The problem here is a surface with two characters. The target is a DUF892 family protein from Alphaproteobacteria, and the site lies mostly on its helices. Small greasy side chains make shallow patches there, and amides, acids, an arginine and aromatic rings sit close around them. A binder has to fill the patches without crowding them, and it has to give the polar groups partners. Ours is a minibinder of 80 residues. Everything that follows, shapes and verdicts alike, is a structure prediction model's opinion of the interface; nothing was measured at the bench.

Target sequence: MSTGTSDLSALLSTCLEDLYAGRCLAAEALPPIGASVGKQLSDAVNAIAQAYRDQARDIGSLEDIVDPADNLWMAGIMRDARRDTETINAGALRDIAIIGAVRKALVADEVSLEAAVAIAQRLERHRVHDALKAMQSYARTTDDQFRDLLYAMTTGTA

Starting binder: MSVDVLAAALGNQDESFKKLLEEYYEALREFIEVIGDEEKAKEINRAAVVATYNADDPEEKKEKVEEYKELLEKAVKENQ

Predicted structure:
């Protein structure tokens, strides 16, 4: 007879696999996108790609990732960003579009991480909770920074 | 809090600049704690990012961040 699995525990594992897949996908997709934008934005995008690699490694140290699922949301965001690099001419307009793409990824991270943090807390998985909370703080802070960067790019005033 | 992304976006990745950004964010956090006006803090931070982004070279970028850090510190000191 089914004992009802640890539904929250299984859900947390699914969240971790999804977060892991998203980080790996974004870390791979962002550098070529960054190569197509202005120098300062490119450097920022590459720093984010590195952060995603570090986060994927951290998640892998917390949970044995047996079958990393597709992260459909991140895949769509990255595909949309790649299309923008192919259809919007290089310059400020492309940079604005890519800032938007990065912000979409970071906001999706905030939503996904909020759920995973809450589940980890409920299950008293303290190491997992603390690591995910740090990733959540990173996403929130970085999105705020990219919002301000957008204003800097569109004002042209100092 | 990591300043690597912001330093890259602002155009100065020197370790001294990153340390200055960390000090700046400490000043911003203290401003929020002491003054309690998060809306004003956001306005100041946005101005700091805009001014620093638009500065011509890495040394001018450091000067802008120092300017806004001192503005925050002065506001805190005057509240005491």
């Amino acid at each position: 007879m089914s004992t009802g699995t640890s539904d929250l525990s299984a859900l947390l594992s699914t969240c971790l696999e999804d977060l892991y897949a998203g980080r790996c996908l974004a870390a791979e997709a962002l550098p070529p996108i960054g190569a197509s934008v202005g120098k300062q934005l490119s450097d920022a995008v590459n720093a984010i790609a590195q952060a995603y690699r570090d986060q994927a490694r951290d998640i892998g140290s917390l949970e044995d990732i047996v079958d990393p699922a597709d992260n459909l949301w991140m895949a769509g965001i990255m595909r949309d960003a790649r299309r923008d690099t192919e259809t919007i001419n290089a310059g400020a307009l492309r940079d604005i579009a890519i800032i938007g793409a990065v912000r979409k990824a970071l906001v999706a991270d905030e939503v996904s991480l909020e759920a995973a943090v809450a589940i980890a807390q409920r299950l008293e998985r303290h190491r997992v909770h603390d690591a995910l909370k740090a990733m959540q703080s990173y996403a929130r802070t970085t999105d705020d920074q990219f919002r301000d960067l957008l204003y800097a790019m569109t004002t042209g005033t100092a | 809090m990591s300043v690597d992304v912001l330093a890259a976006a602002l155009g100065n990745q020197d370790e001294s600049f990153k340390k200055l950004l960390e000090e700046y964010y400490e000043a911003l956090r203290e401003f929020i704690e002491v003054i309690g006006d998060e809306e004003k803090a956001k306005e100041i931070n946005r101005a700091a990012v805009v001014a620093t982004y638009n500065a011509d070279d890495p040394e001018e970028k450091k000067e802008k961040v120092e300017e806004y850090k001192e503005l925050l510190e002065k506001a805190v000191k005057e509240n005491q």

On the target, Ala44, Ala47 and Ile48 formed a greasy stretch, with Gln40 and Asp43 beside it. A second stretch ran from Tyr138 to Thr155 and included Phe146, Asp148 and Tyr151. The binder met them with its first helix, the loop after it, and its third helix.

### Trial 1: N54H

This change, late in the binder's third helix, made the design much more likely to bind, by the model, and it was carried forward. Asn54 had only packed against the target's Ala158. His54 hydrogen-bonded through its side chain to the backbone of the target's Ala152, and it also rested on Gly156 and Thr157. Nearby, the binder's Val50 picked up the target's Tyr151. The likely reason is that the larger, still polar ring reached more of the target.

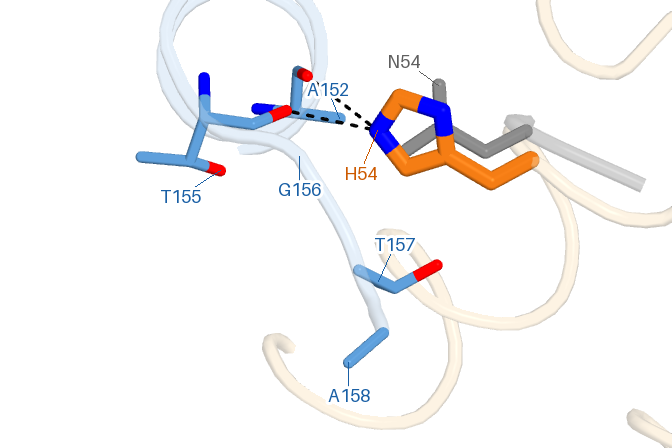
N54H, with the old side chain in gray, the new one in orange and target residues, including Ala152, Gly156 and Thr157, in blue. Each close-up shows one of several predicted models, with close polar atoms joined by dashes; the discussion ignores those that don't recur across predictions.

### Trial 2: V5I

By the model, the design with this change in the first helix was much less likely to bind, so Val5 stayed. Val5 had packed on the target's Ala47, Ile48 and Phe146. Ile5 kept Ala47, gained Tyr138 and lost the other two, while the binder's Ala8 lost its contact with Ala44. Isoleucine is just as greasy as valine but larger, so the extra bulk was probably hard to fit.

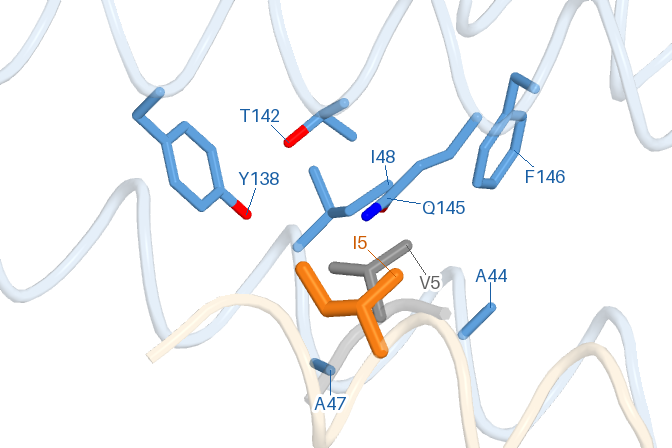
V5I beside the target's Ala47, Ile48, Tyr138 and Phe146.

### Trial 3: R46Y

The model judged the design much less likely to bind with this change in the third helix, and Arg46 was kept. In the best design so far, Arg46 made a salt bridge with the target's Asp148 and packed on Tyr151. The model could not settle on a position for Tyr46. Tyrosine has no positive charge to offer an acid, which may be part of the loss.

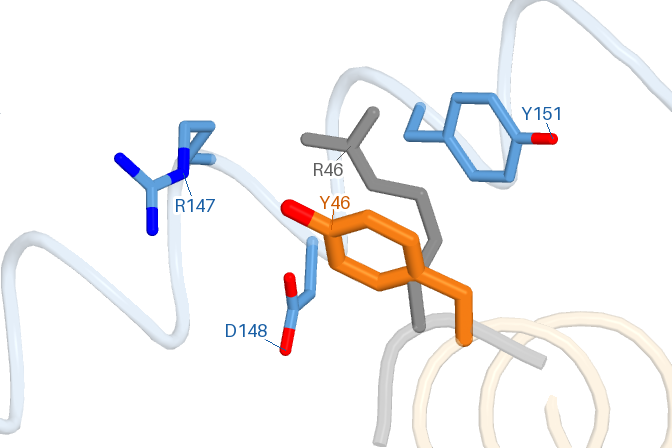
R46Y near the target's Asp148 and Tyr151.

### Trial 4: L6Y + L10F

Together, these two changes in the first helix left the design much less likely to bind, by the model; neither was kept. Tyr6 still packed on the target's Gln145 and added a hydrogen bond to Asp148. Phe10, like Leu10, only grazed Gln40. Elsewhere, the binder's Val5 gained Gln145 and its Tyr53 gained Gln40, but Ala8 lost Ala44 and Gln13 lost its hydrogen bond to Asp43. Perhaps two larger rings disturbed the helix's fit, though the pair can't be separated.

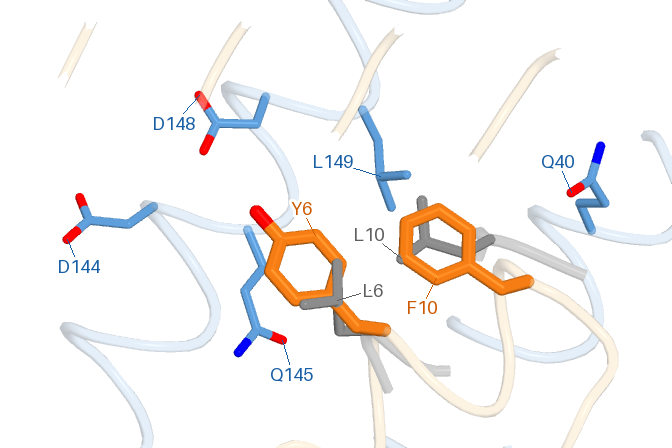
L6Y and L10F, with the target's Gln40, Gln145 and Asp148.

### Trial 5: A9H + N45R

Here one change fell in the first helix and one in the third, and the model rated the pair much less likely to bind. The best design so far did not change. Ala9 had hydrogen-bonded through its backbone to the target's Gln40 and packed on Leu149, while Asn45 had hydrogen-bonded to Asp148. Neither new side chain had a position the model trusted. Histidine is far bulkier than alanine, a plausible cause, but the trial can't say which change did the harm.

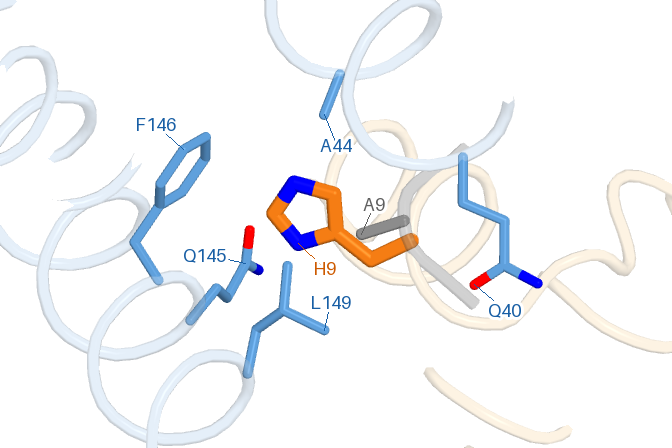
A9H, with the target's Gln40 and Leu149 among the residues drawn.

### Trial 6: L10R

On its own, this change made the design much less likely to bind, by the model, and Leu10 remained. Leu10 had made only glancing contact with the target's Gln40, so there was little at the interface to lose. Arg10 could not be placed with confidence. Swapping a greasy side chain for a charged one may have cost something, but the contacts don't show what.

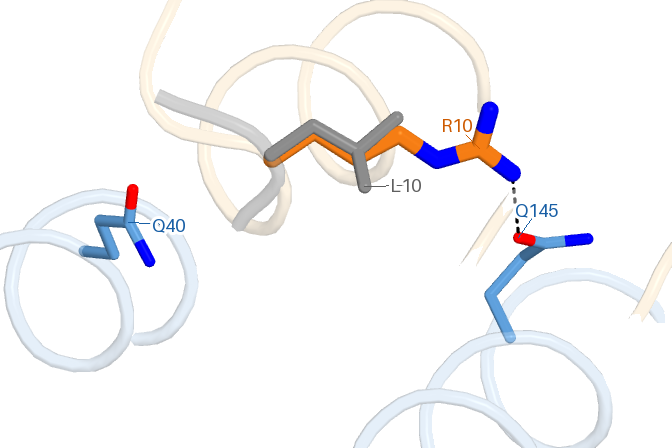
L10R near the target's Gln40 and Gln145.

### Trial 7: L10V + R46N

With both changes in place, binding became much less likely, by the model, and both were dropped. The position of Val10 was unclear, and so was that of Asn46. Arg46 had been holding the target's Asp148 by a salt bridge and packing on Tyr151. Asparagine is shorter and uncharged, so it could not have replaced that salt bridge. How much the valine mattered is unknown.

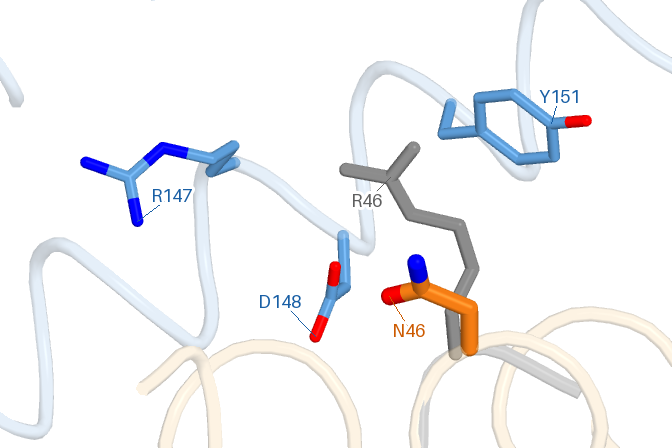
R46N laid onto the earlier design's pose, near the target's Asp148 and Tyr151.

### Trial 8: Q13R + H54Q

The model saw this pair, one in the loop after the first helix and one in the third helix, as much less likely to bind; the best design so far stood. Gln13 had hydrogen-bonded to the target's Asp43, and His54 to the backbone of Ala152. Neither replacement settled into a clear position. An arginine might be expected to suit an acid, yet the pair gave no sign of it, and the contacts don't explain why.

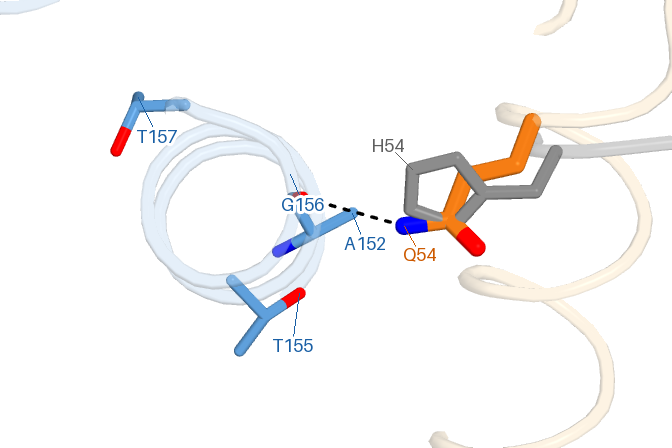
H54Q near the target's Ala152, Gly156 and Thr157.

### Trial 9: V5A + N45S

This pair made the design plainly more likely to bind, by the model, and both changes were carried forward. Ala5 kept the target's Ile48 and Phe146 and traded Ala47 for Ala44. Ser45 kept the hydrogen bond to Asp148 that Asn45 had made. The binder's Tyr25 gained Gln145, while Arg46 gave up its salt bridge with Asp148. Both new side chains are smaller, so a closer fit is a fair guess, but the credit can't be divided.

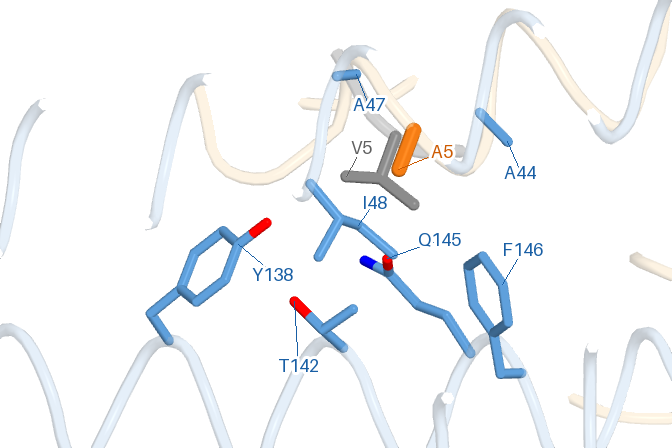
V5A among the target's Ala44, Ile48 and Phe146.

### Trial 10: K62Y

With this change in the binder's fourth helix, the design was about as likely to bind as before, by the model, and Lys62 stayed. Neither Lys62 nor Tyr62 had any steady contact with the target. A side chain that doesn't meet the target would be expected to matter little to the interface.

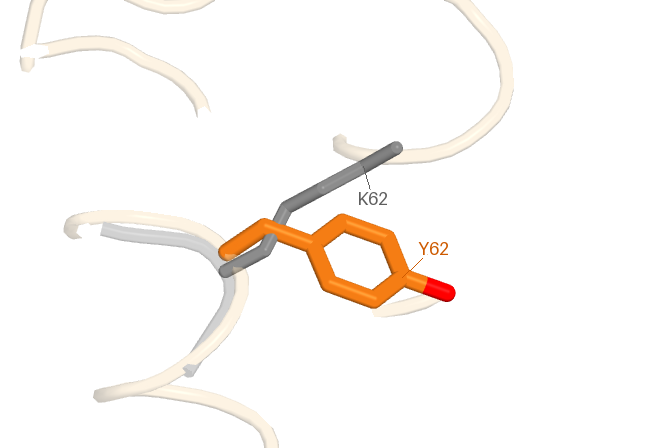
K62Y, with no target residue close enough to draw.

### Trial 11: G11A

One added methyl group, in the loop after the first helix, left the design much less likely to bind, by the model. Gly11 was retained. It had barely met the target's Gln40, and Ala11 had no dependable position. Perhaps there was no room for even that small addition, but the contacts alone don't account for so large a drop.

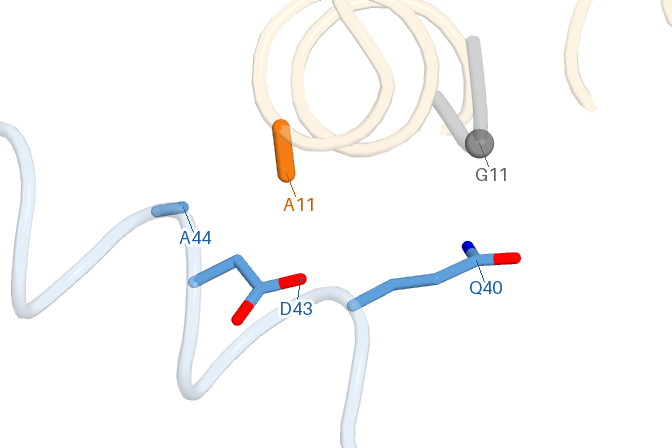
G11A laid onto the earlier design's pose, near the target's Gln40 and Asp43.

### Trial 12: A9V

By the model, this single change in the first helix made binding much less likely, and Ala9 was kept. Ala9's backbone hydrogen bond to the target's Gln40 and its packing on Leu149 were the contacts at stake. Val9 could not be placed reliably. Valine is greasy too, so size is the likelier trouble: the helix seems to run close to the target here.

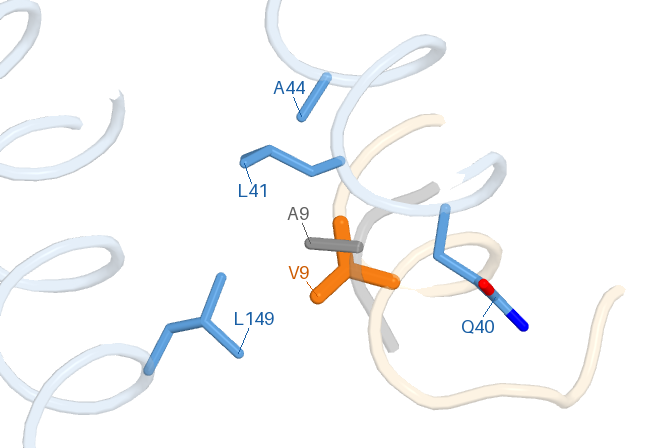
A9V near the target's Gln40, Ala44 and Leu149.

### Trial 13: K42Y

The design became much less likely to bind, by the model, with this change at the third helix, so Lys42 stayed. Lys42 had only brushed the target's Arg147, whereas Tyr42 packed on it. Meanwhile, the binder's Gln13 lost its hydrogen bond to Asp43. The new contact evidently didn't make up for what was lost, and the missing hydrogen bond may be part of that.

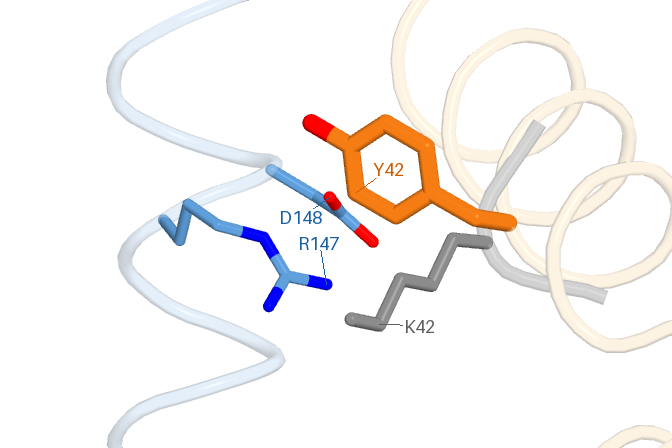
K42Y beside the target's Arg147 and Asp148.

### Trial 14: R46E

Reversing the charge at this position made the design much less likely to bind, by the model, and Arg46 was kept. By this stage Arg46 packed on the target's Tyr151 without the earlier salt bridge. Glu46 had no clear position. The target's Asp148 is close by, so repulsion between two negative charges is a reasonable inference.

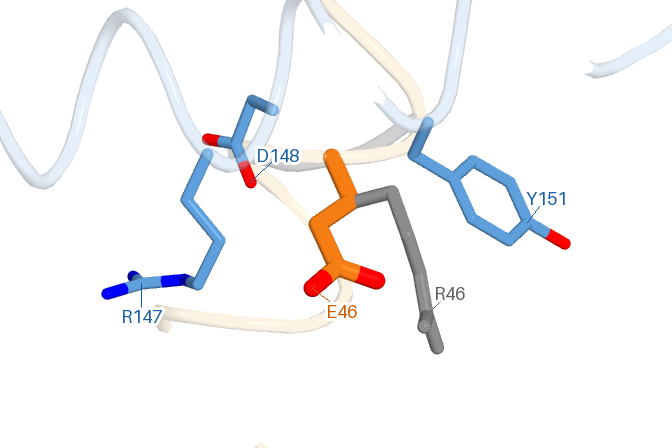
R46E laid onto the earlier design's pose, near the target's Asp148 and Tyr151.

### Trial 15: R46Q

At the same position, glutamine left the design about as likely to bind, by the model; Arg46 remained in the best design so far. Gln46 packed on the target's Tyr151, just as Arg46 had. With no salt bridge left to lose, a long, neutral, polar side chain seems to have served equally well.

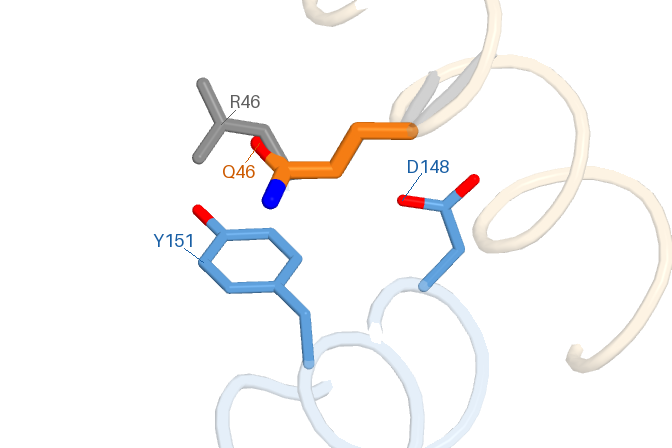
R46Q beside the target's Asp148 and Tyr151.

### Trial 16: A9P + Y53H

Much less likely to bind was the model's view of this pair, from the first and third helices, and neither change was kept. Ala9 had its backbone hydrogen bond to the target's Gln40, and Tyr53 packed on Leu149, Ala152 and Met153. Neither Pro9 nor His53 was placed with confidence. Histidine's smaller, more polar ring may suit that greasy group less well, but the proline could equally be to blame.

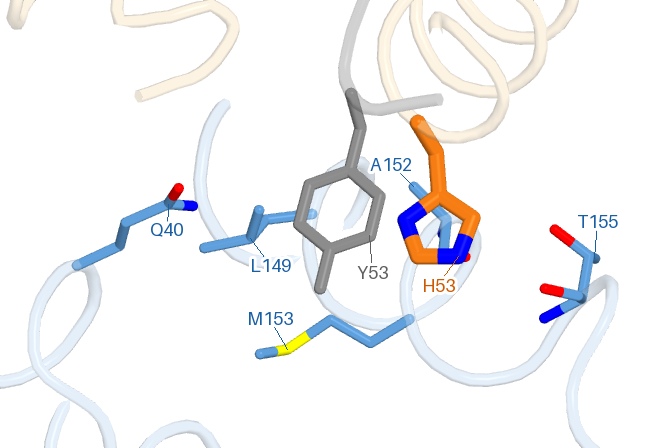
Y53H laid onto the earlier design's pose, near the target's Leu149, Ala152 and Met153.

### Trial 17: Y25F + H54E

These changes, in the second and third helices, made the design much less likely to bind, by the model, and the best design so far stood. Tyr25 had packed on the target's Gln145. His54 had hydrogen-bonded to the backbone of Ala152 and to Thr155. Phe25 and Glu54 both lacked a trustworthy position. Phenylalanine gives up a hydroxyl and glutamate brings a negative charge; either could matter.

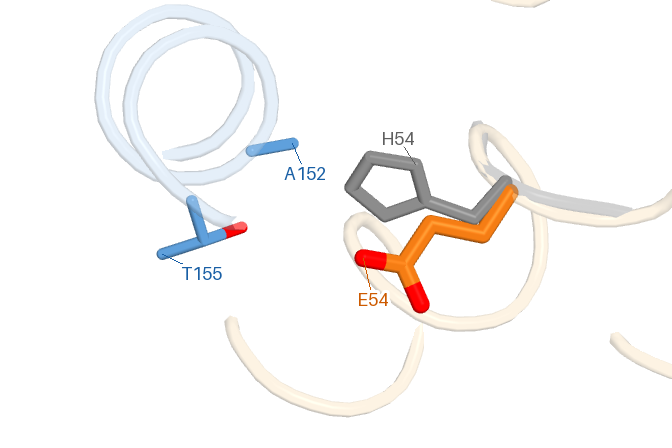
H54E laid onto the earlier design's pose, near the target's Ala152 and Thr155.

### What this target wants from a binder

The best design overall was the one from trial 9, carrying N54H, V5A and N45S. The model rated it much more likely to bind than the starting design.

Final binder: MSVDALAAALGNQDESFKKLLEEYYEALREFIEVIGDEEKAKEISRAAVVATYHADDPEEKKEKVEEYKELLEKAVKENQ

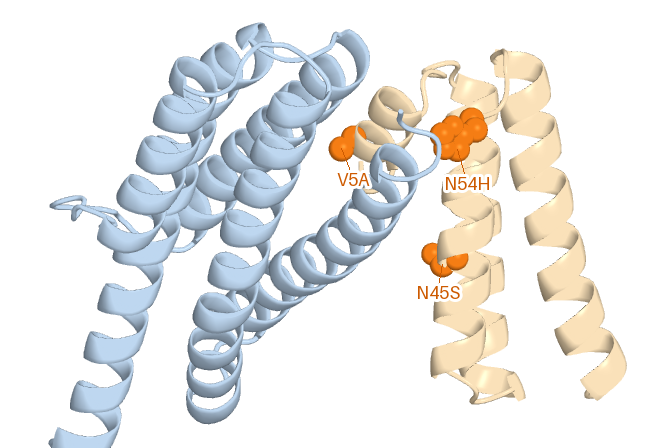
The whole final complex, with the target in pale blue, the binder in pale orange and the side chains that differ from the start as orange spheres.

The predictions favor a first helix that stays slim where it meets the target. Ala5, Ala8 and Ala9 lay along the greasy patch and its edge. Isoleucine at 5 and valine at 9 each did much worse alone, so avoid bulk there. Leu6 covered the target's Gln145. Leu10 and Gly11 touched little, yet L10R and G11A each cost a lot, so they are best left alone.

For the polar groups, the predictions favor Gln13 for the target's Asp43 and a small hydrogen-bonding side chain at 45 for Asp148. At 46, arginine or glutamine served for Tyr151; tyrosine and glutamate did not, and asparagine failed only in company.

Further along the third helix, Val49, Val50 and Tyr53 covered the stretch from Asp148 to Met153. His54 is the clearest single gain: it improved on asparagine alone, while glutamine and glutamate there lost only alongside other changes. Tyr25 is worth keeping, with the same doubt about its one replacement.

In short, the predictions favor small side chains against the alanine patch, polar partners for the acids, and an aromatic ring at 53 and at 54.